Side-chain swaps in a minibinder against a Mycolicibacter DUF3310 domain-containing protein

The binder covers a largely helical surface of the Mycolicibacter DUF3310 domain-containing protein, where aromatic side chains lie among basic and acidic ones. All structures and binding outcomes described here are computed, not measured.

Target sequence: MSADMVNHPPHYGSHPSGIECIEITELCSFTLGNAIKYIWRAWDKGNLDEDLDKARWYLRRTAANGCASAPPFKAQQLLITAVTSDGNGRRAGLLSLIRIGRPLAASDLITDMIGNDR

Starting binder sequence: MKEKIIKLINDALEGKLTLEEVNDKFHDLYVEATENGEEKFAELVAAAQSQGNRVQGYQDRLGESGEVQEKKFKKELKIFLEELKKVKEKVSQ

This is the structural model for those sequences.
């Protein structure tokens, strides 16, 4: 555990899979990796909409760079494990779309998740 | 852009910001540089944030104290400051 847990409790520890976010994101492009990072941590605190908004920006940027392809194969394998272990269906859904190379679909899904009153 | 990046790095080196605060502020600068078409500055900010992400992401796995991680991050920031200086000199001449 980090030495700063007392002053600023961690918003995300290990994922239920045991995989650390960095193990996936360091295999990815900068923009796709950051999208995954912000999705990974988004449900840990009351910063959900802010983190999802950042992730959406990076997903759109990834698509604009022509990186509509799936993440590298090793990252895809780690994402399958993370998704199948995740009890958070919305996070798993976003990560699943990223795994299959659909960053714009993930971006659109985020838009449906944030900013909606009903 | 260049002055905003230098200011942020200096604030981090002086201990005015945590690693998480610096990395979140690098996000803001990356968005700004990208939207302004300032590709070289966007690349530098992305490289700096990538190092911050690595330092922060491996902290819990390695069991290192936050103080040790902060020192590692500051070392990387000094390197990026020198790289930023070179970009300014090349463009200015």
């Amino acid at each position: 555990m980090s030495a700063d847990m007392v002053n600023h409790p961690p918003h995300y520890g290990s994922h239920p899979s045991g995989i650390e976010c960095i193990e996936i994101t360091e295999l990815c492009s900068f923009t796709l990796g950051n999208a995954i990072k912000y999705i990974w941590r988004a449900w840990d605190k009351g910063n959900l909409d802010e983190d999802l908004d950042k992730a959406r920006w990076y997903l759109r940027r990834t698509a604009a760079n022509g990186c509509a392809s799936a993440p590298p194969f090793k990252a895809q394998q780690l994402l399958i494990t993370a998704v199948t272990s995740d009890g958070n269906g919305r996070r798993a859904g976003l990560l699943s779309l990223i795994r299959i190379g659909r960053p714009l679909a993930a971006s659109d899904l985020i838009t449906d998740m944030i900013g909606n009153d009903r | 852009m260049k002055e905003k990046i230098i200011k942020l790095i200096n604030d981090a080196l002086e201990g005015k910001l945590t690693l998480e605060e610096v990395n979140d502020k690098f996000h803001d600068l990356y968005v700004e540089a990208t939207e302004n078409g300032e590709e070289k500055f966007a690349e530098l900010v992305a490289a700096a944030q990538s190092q911050g992400n690595r330092v922060q992401g491996y902290q819990d796995r390695l069991g290192e104290s936050g103080e040790v991680q902060e020192k590692k991050f500051k070392k990387e920031l000094k390197i990026f400051l020198e790289e930023l200086k070179k970009v300014k000199e090349k463009v200015s001449q």

The target's aromatic patch includes F30, W57 and Y58, and its charged groups include E26, K37, R41 and K54. The 93-residue binder meets them with its second and third helices. Each step modifies the running best, initially the starting binder.

1. E20S/Q49M. Binder E20 forms a salt bridge with target R41, while Q49 rests on target F30 and hydrogen-bonds to N34. The binder bearing these swaps is predicted to perform like the running best, and they are not kept. S20 has no stable partner, M49 stays on F30, and binder Q56 gains a hydrogen bond to target K37. The two lost polar contacts appear dispensable or compensated.

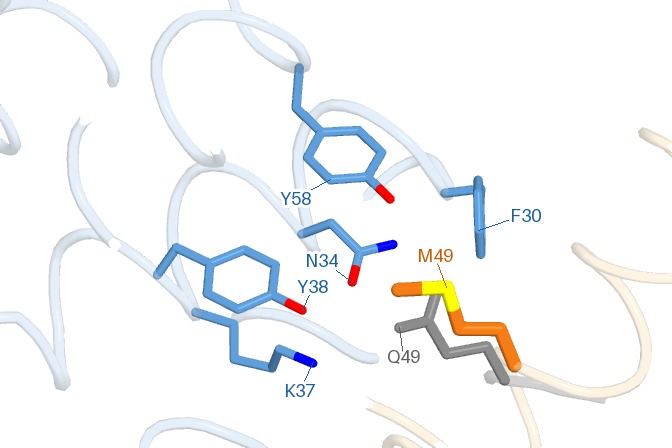
Q49M near target F30 and N34, with the old side chain gray, the new one orange and target residues blue. The close-ups each come from a single predicted structure, whose polar contacts are dashed; the text follows the consensus of the predictions, so the two can differ.

2. Q49S/N53Y. Binder Q49 contacts target F30 and N34, and N53 hydrogen-bonds to target N34 and K37. Predicted target engagement is sharply reduced, and the pair is dropped. The binder shifts, with S49 still on F30 and Y53 against target T25 and K37, hydrogen-bonding to T25. Losing both bonds to N34 may contribute.

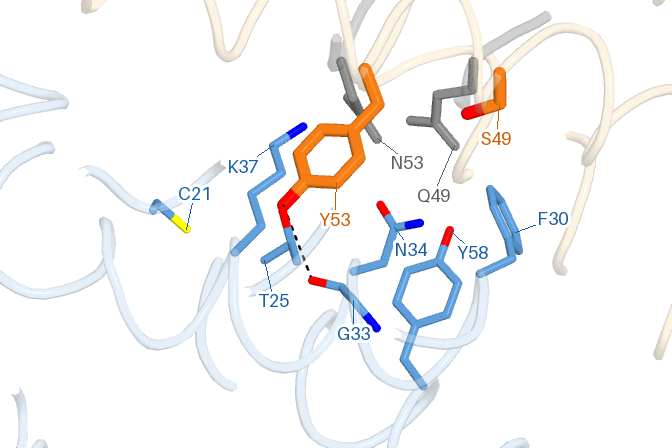
Q49S/N53Y near target T25, F30, N34 and K37.

3. N53L/Y58L. Binder N53 bonds to target N34 and K37, while binder Y58 lies against target I22 and E26, hydrogen-bonding to the latter. In short, predicted binding is worse, and neither swap is kept. In a shifted pose, L53 leans on K37, L58 only grazes I22, and binder E64 nears the like-charged target E20. Leucine cannot replace either polar group, a plausible cost despite new hydrogen bonds elsewhere.

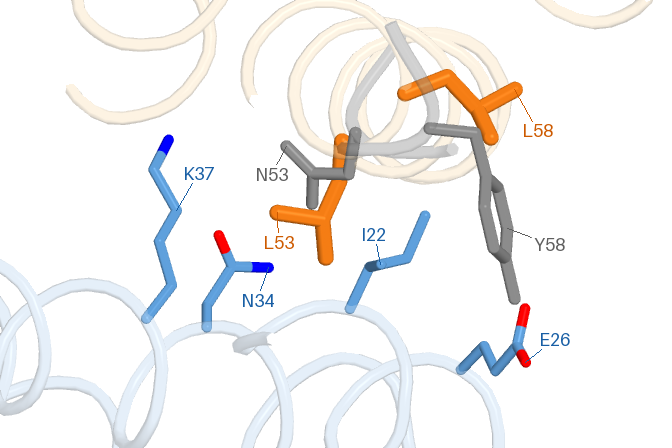
N53L/Y58L near target I22, E26, N34 and K37.

4. E20D/H27F. Binder E20 pairs with target R41, and H27 sits against target K54 and Y58, hydrogen-bonding to Y58. The computed reading is a large loss in affinity, so the pair is discarded. D20 keeps the salt bridge. F27 adds contact with target W57 but cannot hydrogen-bond, and binder Q49 switches from target N34 to Y58. This rearrangement may be costly here, though the swaps are not separated.

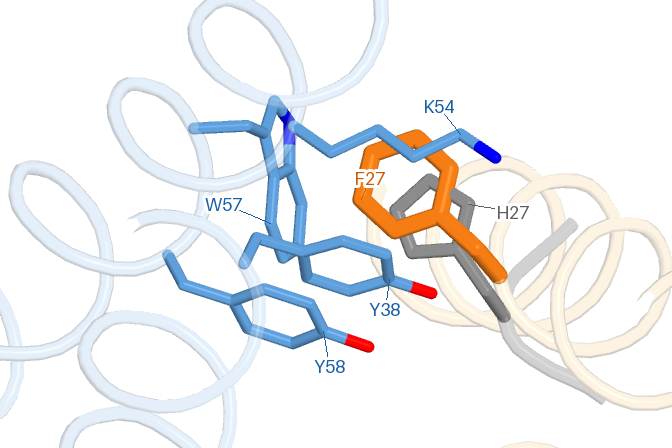
H27F near target K54, W57 and Y58.

5. R61K. Binder R61, on the third helix, lies against target E23 in a salt bridge. For this variant, predicted affinity rises, and it becomes the running best. K61 rests against target E20 instead, and the binder shifts. Lysine keeps the positive charge beside these acidic residues, and its smaller tip may permit a better overall fit.

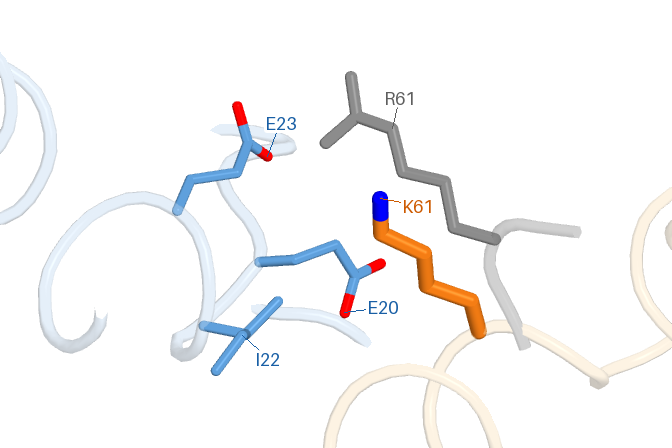
R61K near target E20, I22 and E23.

6. H27F/G63A. Binder H27 contacts target K54 and Y58, whereas G63 has no stable partner. The binder bearing both swaps is predicted to underperform the running best by a wide margin and is set aside. F27 again reaches target W57, binder Q49 bonds to target Y58, and A63 meets target H11. Suspicion falls on H27F, which is shared with step 4.

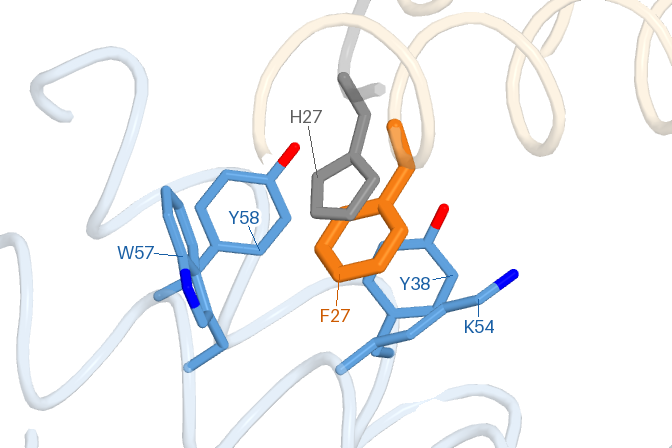
H27F in the H27F/G63A variant, near target K54, W57 and Y58.

7. Q49I/G57H. Binder Q49 rests on target F30, and G57 only grazes target I22. Modelled target engagement is reduced, and the running best stands. I49 retains F30 and H57 presses on I22 as the binder shifts. A ring may be hard to accommodate in place of glycine, though either swap could be responsible.

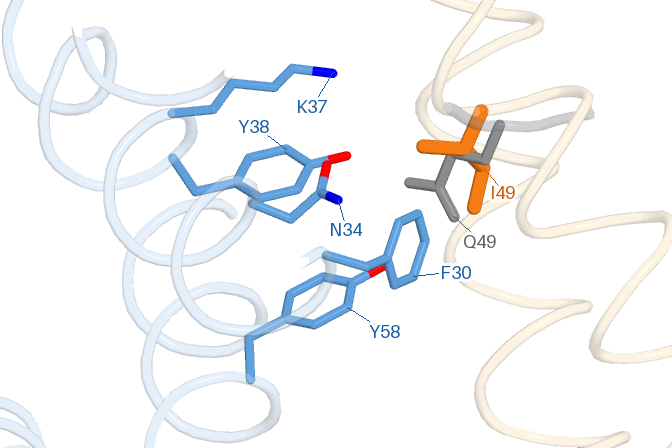
Q49I in the Q49I/G57H variant, near target F30 and N34.

8. A46K/G57V. Binder A46 lies against target F30, and G57 is at the edge of target I22. The short version is much worse predicted binding, and both swaps are dropped. K46 and V57 contact those same residues. Both add bulk where the binder already lies close, so crowding at either site is a possible cause.

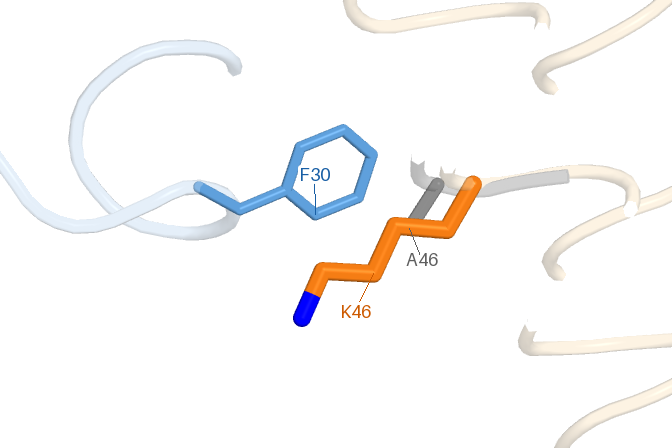
A46K beside target F30.

9. D24Y/V31I. Binder D24 forms salt bridges with target R41 and K54 and a hydrogen bond with Y38, while V31 rests on target W57. The computed result is a large loss in affinity, and the pair is rejected. No reliable bound arrangement emerges, so new contacts cannot be assigned. Removing a carboxylate from between two basic residues is the likelier cause, but V31I is not tested alone.

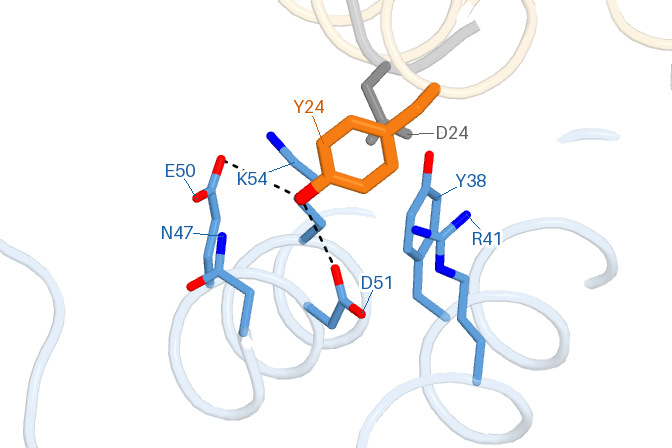
D24Y near target Y38, R41 and K54.

10. Q49L/E64K. Binder Q49 touches target F30, and E64 has no lasting contact. Predicted affinity stays about level, and the running best is unchanged. Although the binder shifts, L49 remains on F30 and K64 finds no partner. Leucine seems to cover the aromatic ring adequately, as methionine does in step 1.

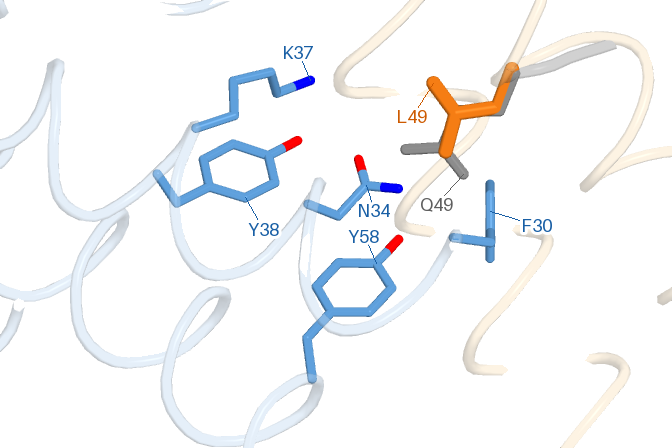
Q49L near target F30 and N34.

11. G57H. Binder G57 makes only glancing contact with target I22. The binder bearing this single swap is predicted to fall far below the running best and is not kept. H57 merely brushes target E20 and C21 in a shifted pose, and binder Q49 bonds to target Y38. The ring probably displaces the helix without providing useful packing.

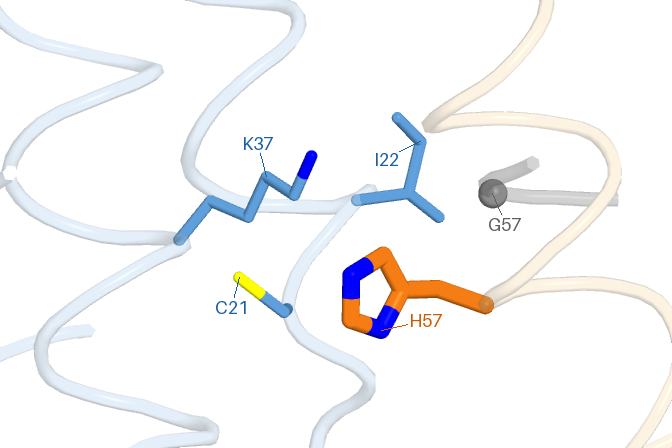
G57H near target C21, I22 and K37.

12. H27D/Y30M. Binder H27 contacts target K54 and Y58, and Y30 lies against target F30, W57 and Y58. Predicted engagement is greatly reduced, and the pair is discarded. D27 gains a salt bridge to target K37 and hydrogen-bonds to Y38 and Y58, while M30 keeps the tyrosine's partners. These contacts do not explain the loss, though burying a charge or giving up two rings could.

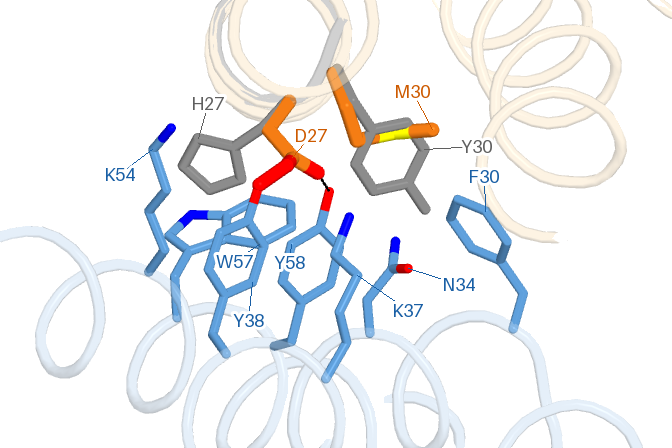
H27D/Y30M near target F30, K37, Y38, W57 and Y58, with the old binder overlaid on the new pose.

13. H27F. Binder H27 sits against target K54 and hydrogen-bonds to target Y58. In brief, predicted binding is much worse, and the swap is not retained. F27 adds contact with target W57 and binder Q49 bonds to Y58, but binder E35 loses its hydrogen bond to W57. In this background, the extra packing apparently fails to offset the altered polar contacts.

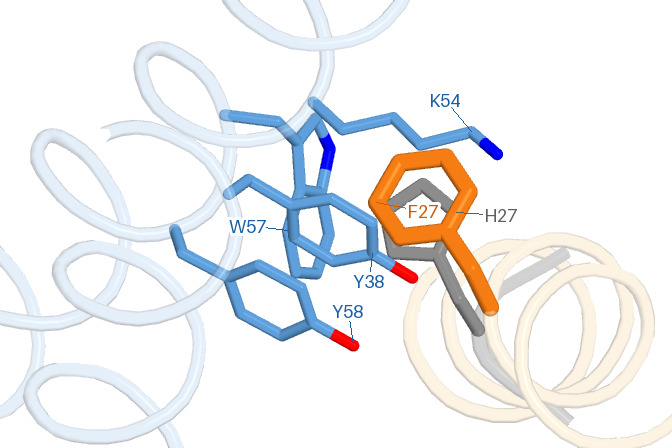
H27F alone, near target K54, W57 and Y58.

14. N53Y. Binder N53 hydrogen-bonds to target N34 and K37 and also leans on K37. The modelled outcome is a large loss in affinity, so asparagine stays. Y53 lies against target I22 and K37, the binder shifts, and target E26 exchanges its salt bridge with binder R54 for a hydrogen bond with binder Y58. Together with steps 2 and 3, this suggests that the site needs a compact polar group.

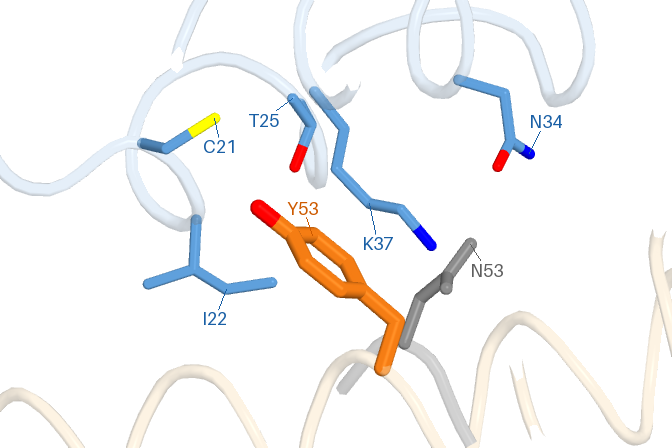
N53Y near target I22, N34 and K37.

15. Q49I. Binder Q49 lies on target F30. For this variant, predicted affinity holds roughly steady, and the running best remains. I49 preserves the contact despite a shift in pose. Position 49 thus appears tolerant, which points to G57H as the liability in step 7.

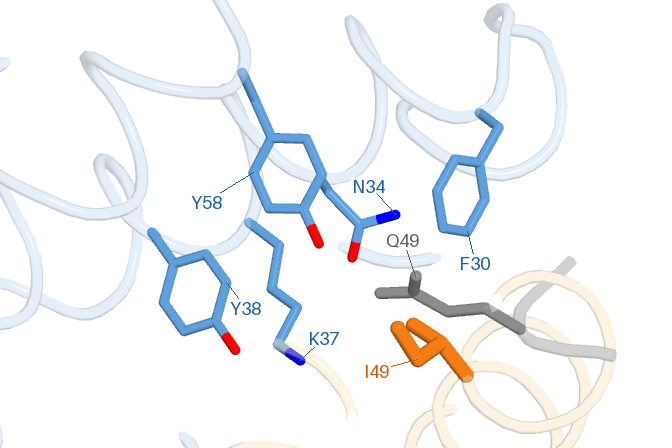
Q49I alone, near target F30 and N34.

16. E20R/G57S. Binder E20 forms salt bridges with target R41 and K45, and G57 grazes target I22. The binder bearing these swaps is predicted to roughly match the running best and is not adopted. R20 lies near the like-charged R41 but pairs with target D51, perhaps offsetting the repulsion. S57 rests on I22, apparently small enough to fit.

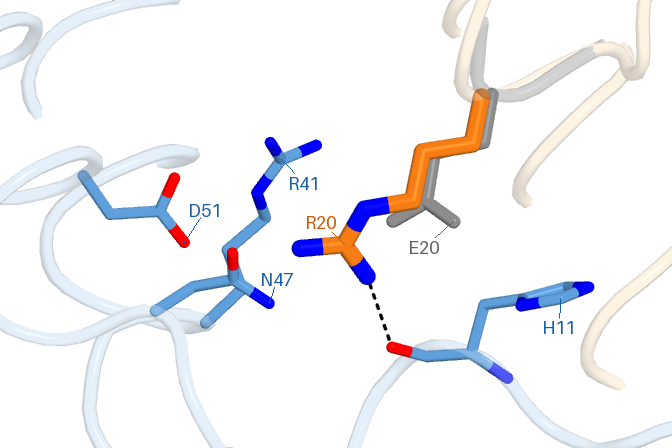
E20R near target R41 and D51, with the old binder overlaid on the new pose.

17. N23M/H27F. Binder N23 lightly touches target K37 and Y38, and H27, a helical turn away, contacts target K54 and Y58. Predicted engagement improves, and this variant becomes the running best. M23 remains peripheral, while F27 contacts target K54, W57 and Y58. Binder Q49 bonds to target Y58, D60 pairs with target R41, and K61 pairs with target E20, although D24 loses target Y38 and R41. Comparison with step 13 shows that N23M reverses the outcome when F27 is present. Its own contacts do not explain why, and it is not tested alone.

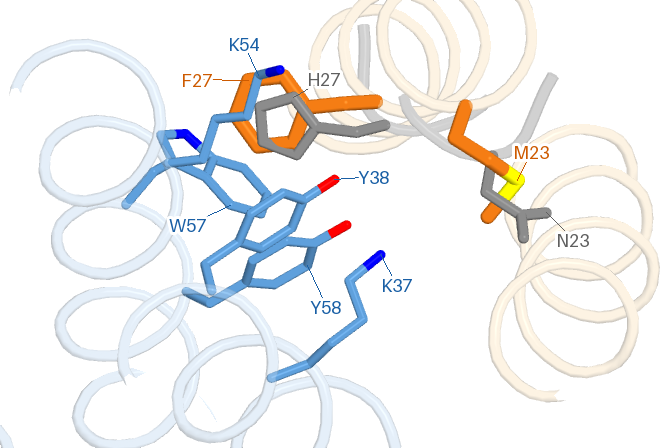
N23M/H27F near target K37, Y38, K54, W57 and Y58.

18. Q56E. Binder Q56 hydrogen-bonds to target K37. The short version is far worse predicted binding, and glutamine is retained. Despite its complementary charge, E56 finds no stable partner. The binder shifts, its E35 loses target W57, and its R54 loses target I22 and E26. A carboxylate may be too costly to desolvate here, or may be repelled by binder D60.

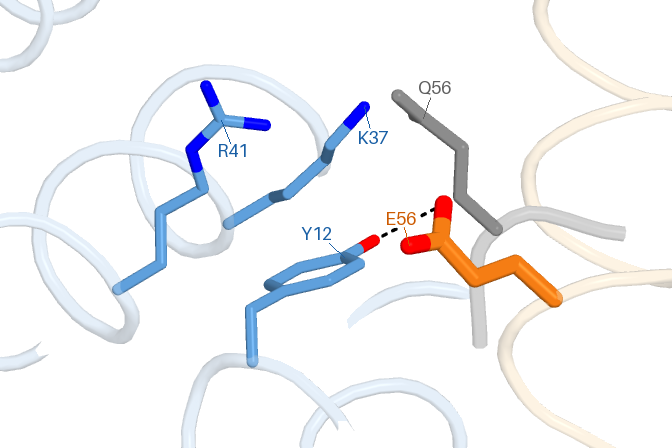
Q56E near target Y12, K37 and R41.

The overall best is the step 17 design, N23M/H27F/R61K. It is predicted to bind far better than the starting binder, with a confidently modelled interface.

Final binder sequence: MKEKIIKLINDALEGKLTLEEVMDKFFDLYVEATENGEEKFAELVAAAQSQGNRVQGYQDKLGESGEVQEKKFKKELKIFLEELKKVKEKVSQ

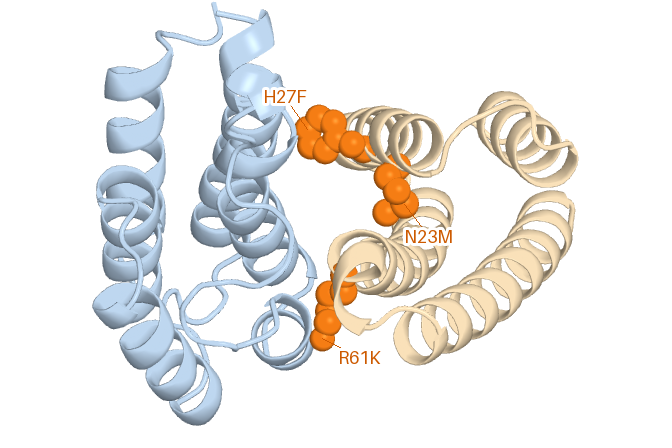
The final complex, with the target pale blue, the binder pale orange and side chains that differ from the start as orange spheres.

The predictions favor a binder that covers target F30, W57 and Y58 with aromatic and compact side chains, here F27, Y30, V31, T34 and A46, with E35 hydrogen-bonding to W57. Phenylalanine at binder position 27 is favored only alongside M23. Around this core, the neutral amides of binder N53 and Q56 engage target K37, and N53 also bonds to N34. Acidic binder residues meet the basic groups, E20 and D60 at target R41 and D24 at target K54. Binder R54 and K61 pair with target E26 and E20, respectively, and lysine is preferred to arginine at 61.

Binder position 49 appears to accept glutamine or a medium-sized hydrophobic residue, and position 20 seems permissive. The predictions disfavor tyrosine at binder position 53, glutamate at 56 and histidine at 57, where glycine or serine appears to fit. Evidence from paired swaps also cautions against bulk at 46, loss of the acid at 24, and replacement of the rings at 27, 30 or 58 with non-aromatic side chains.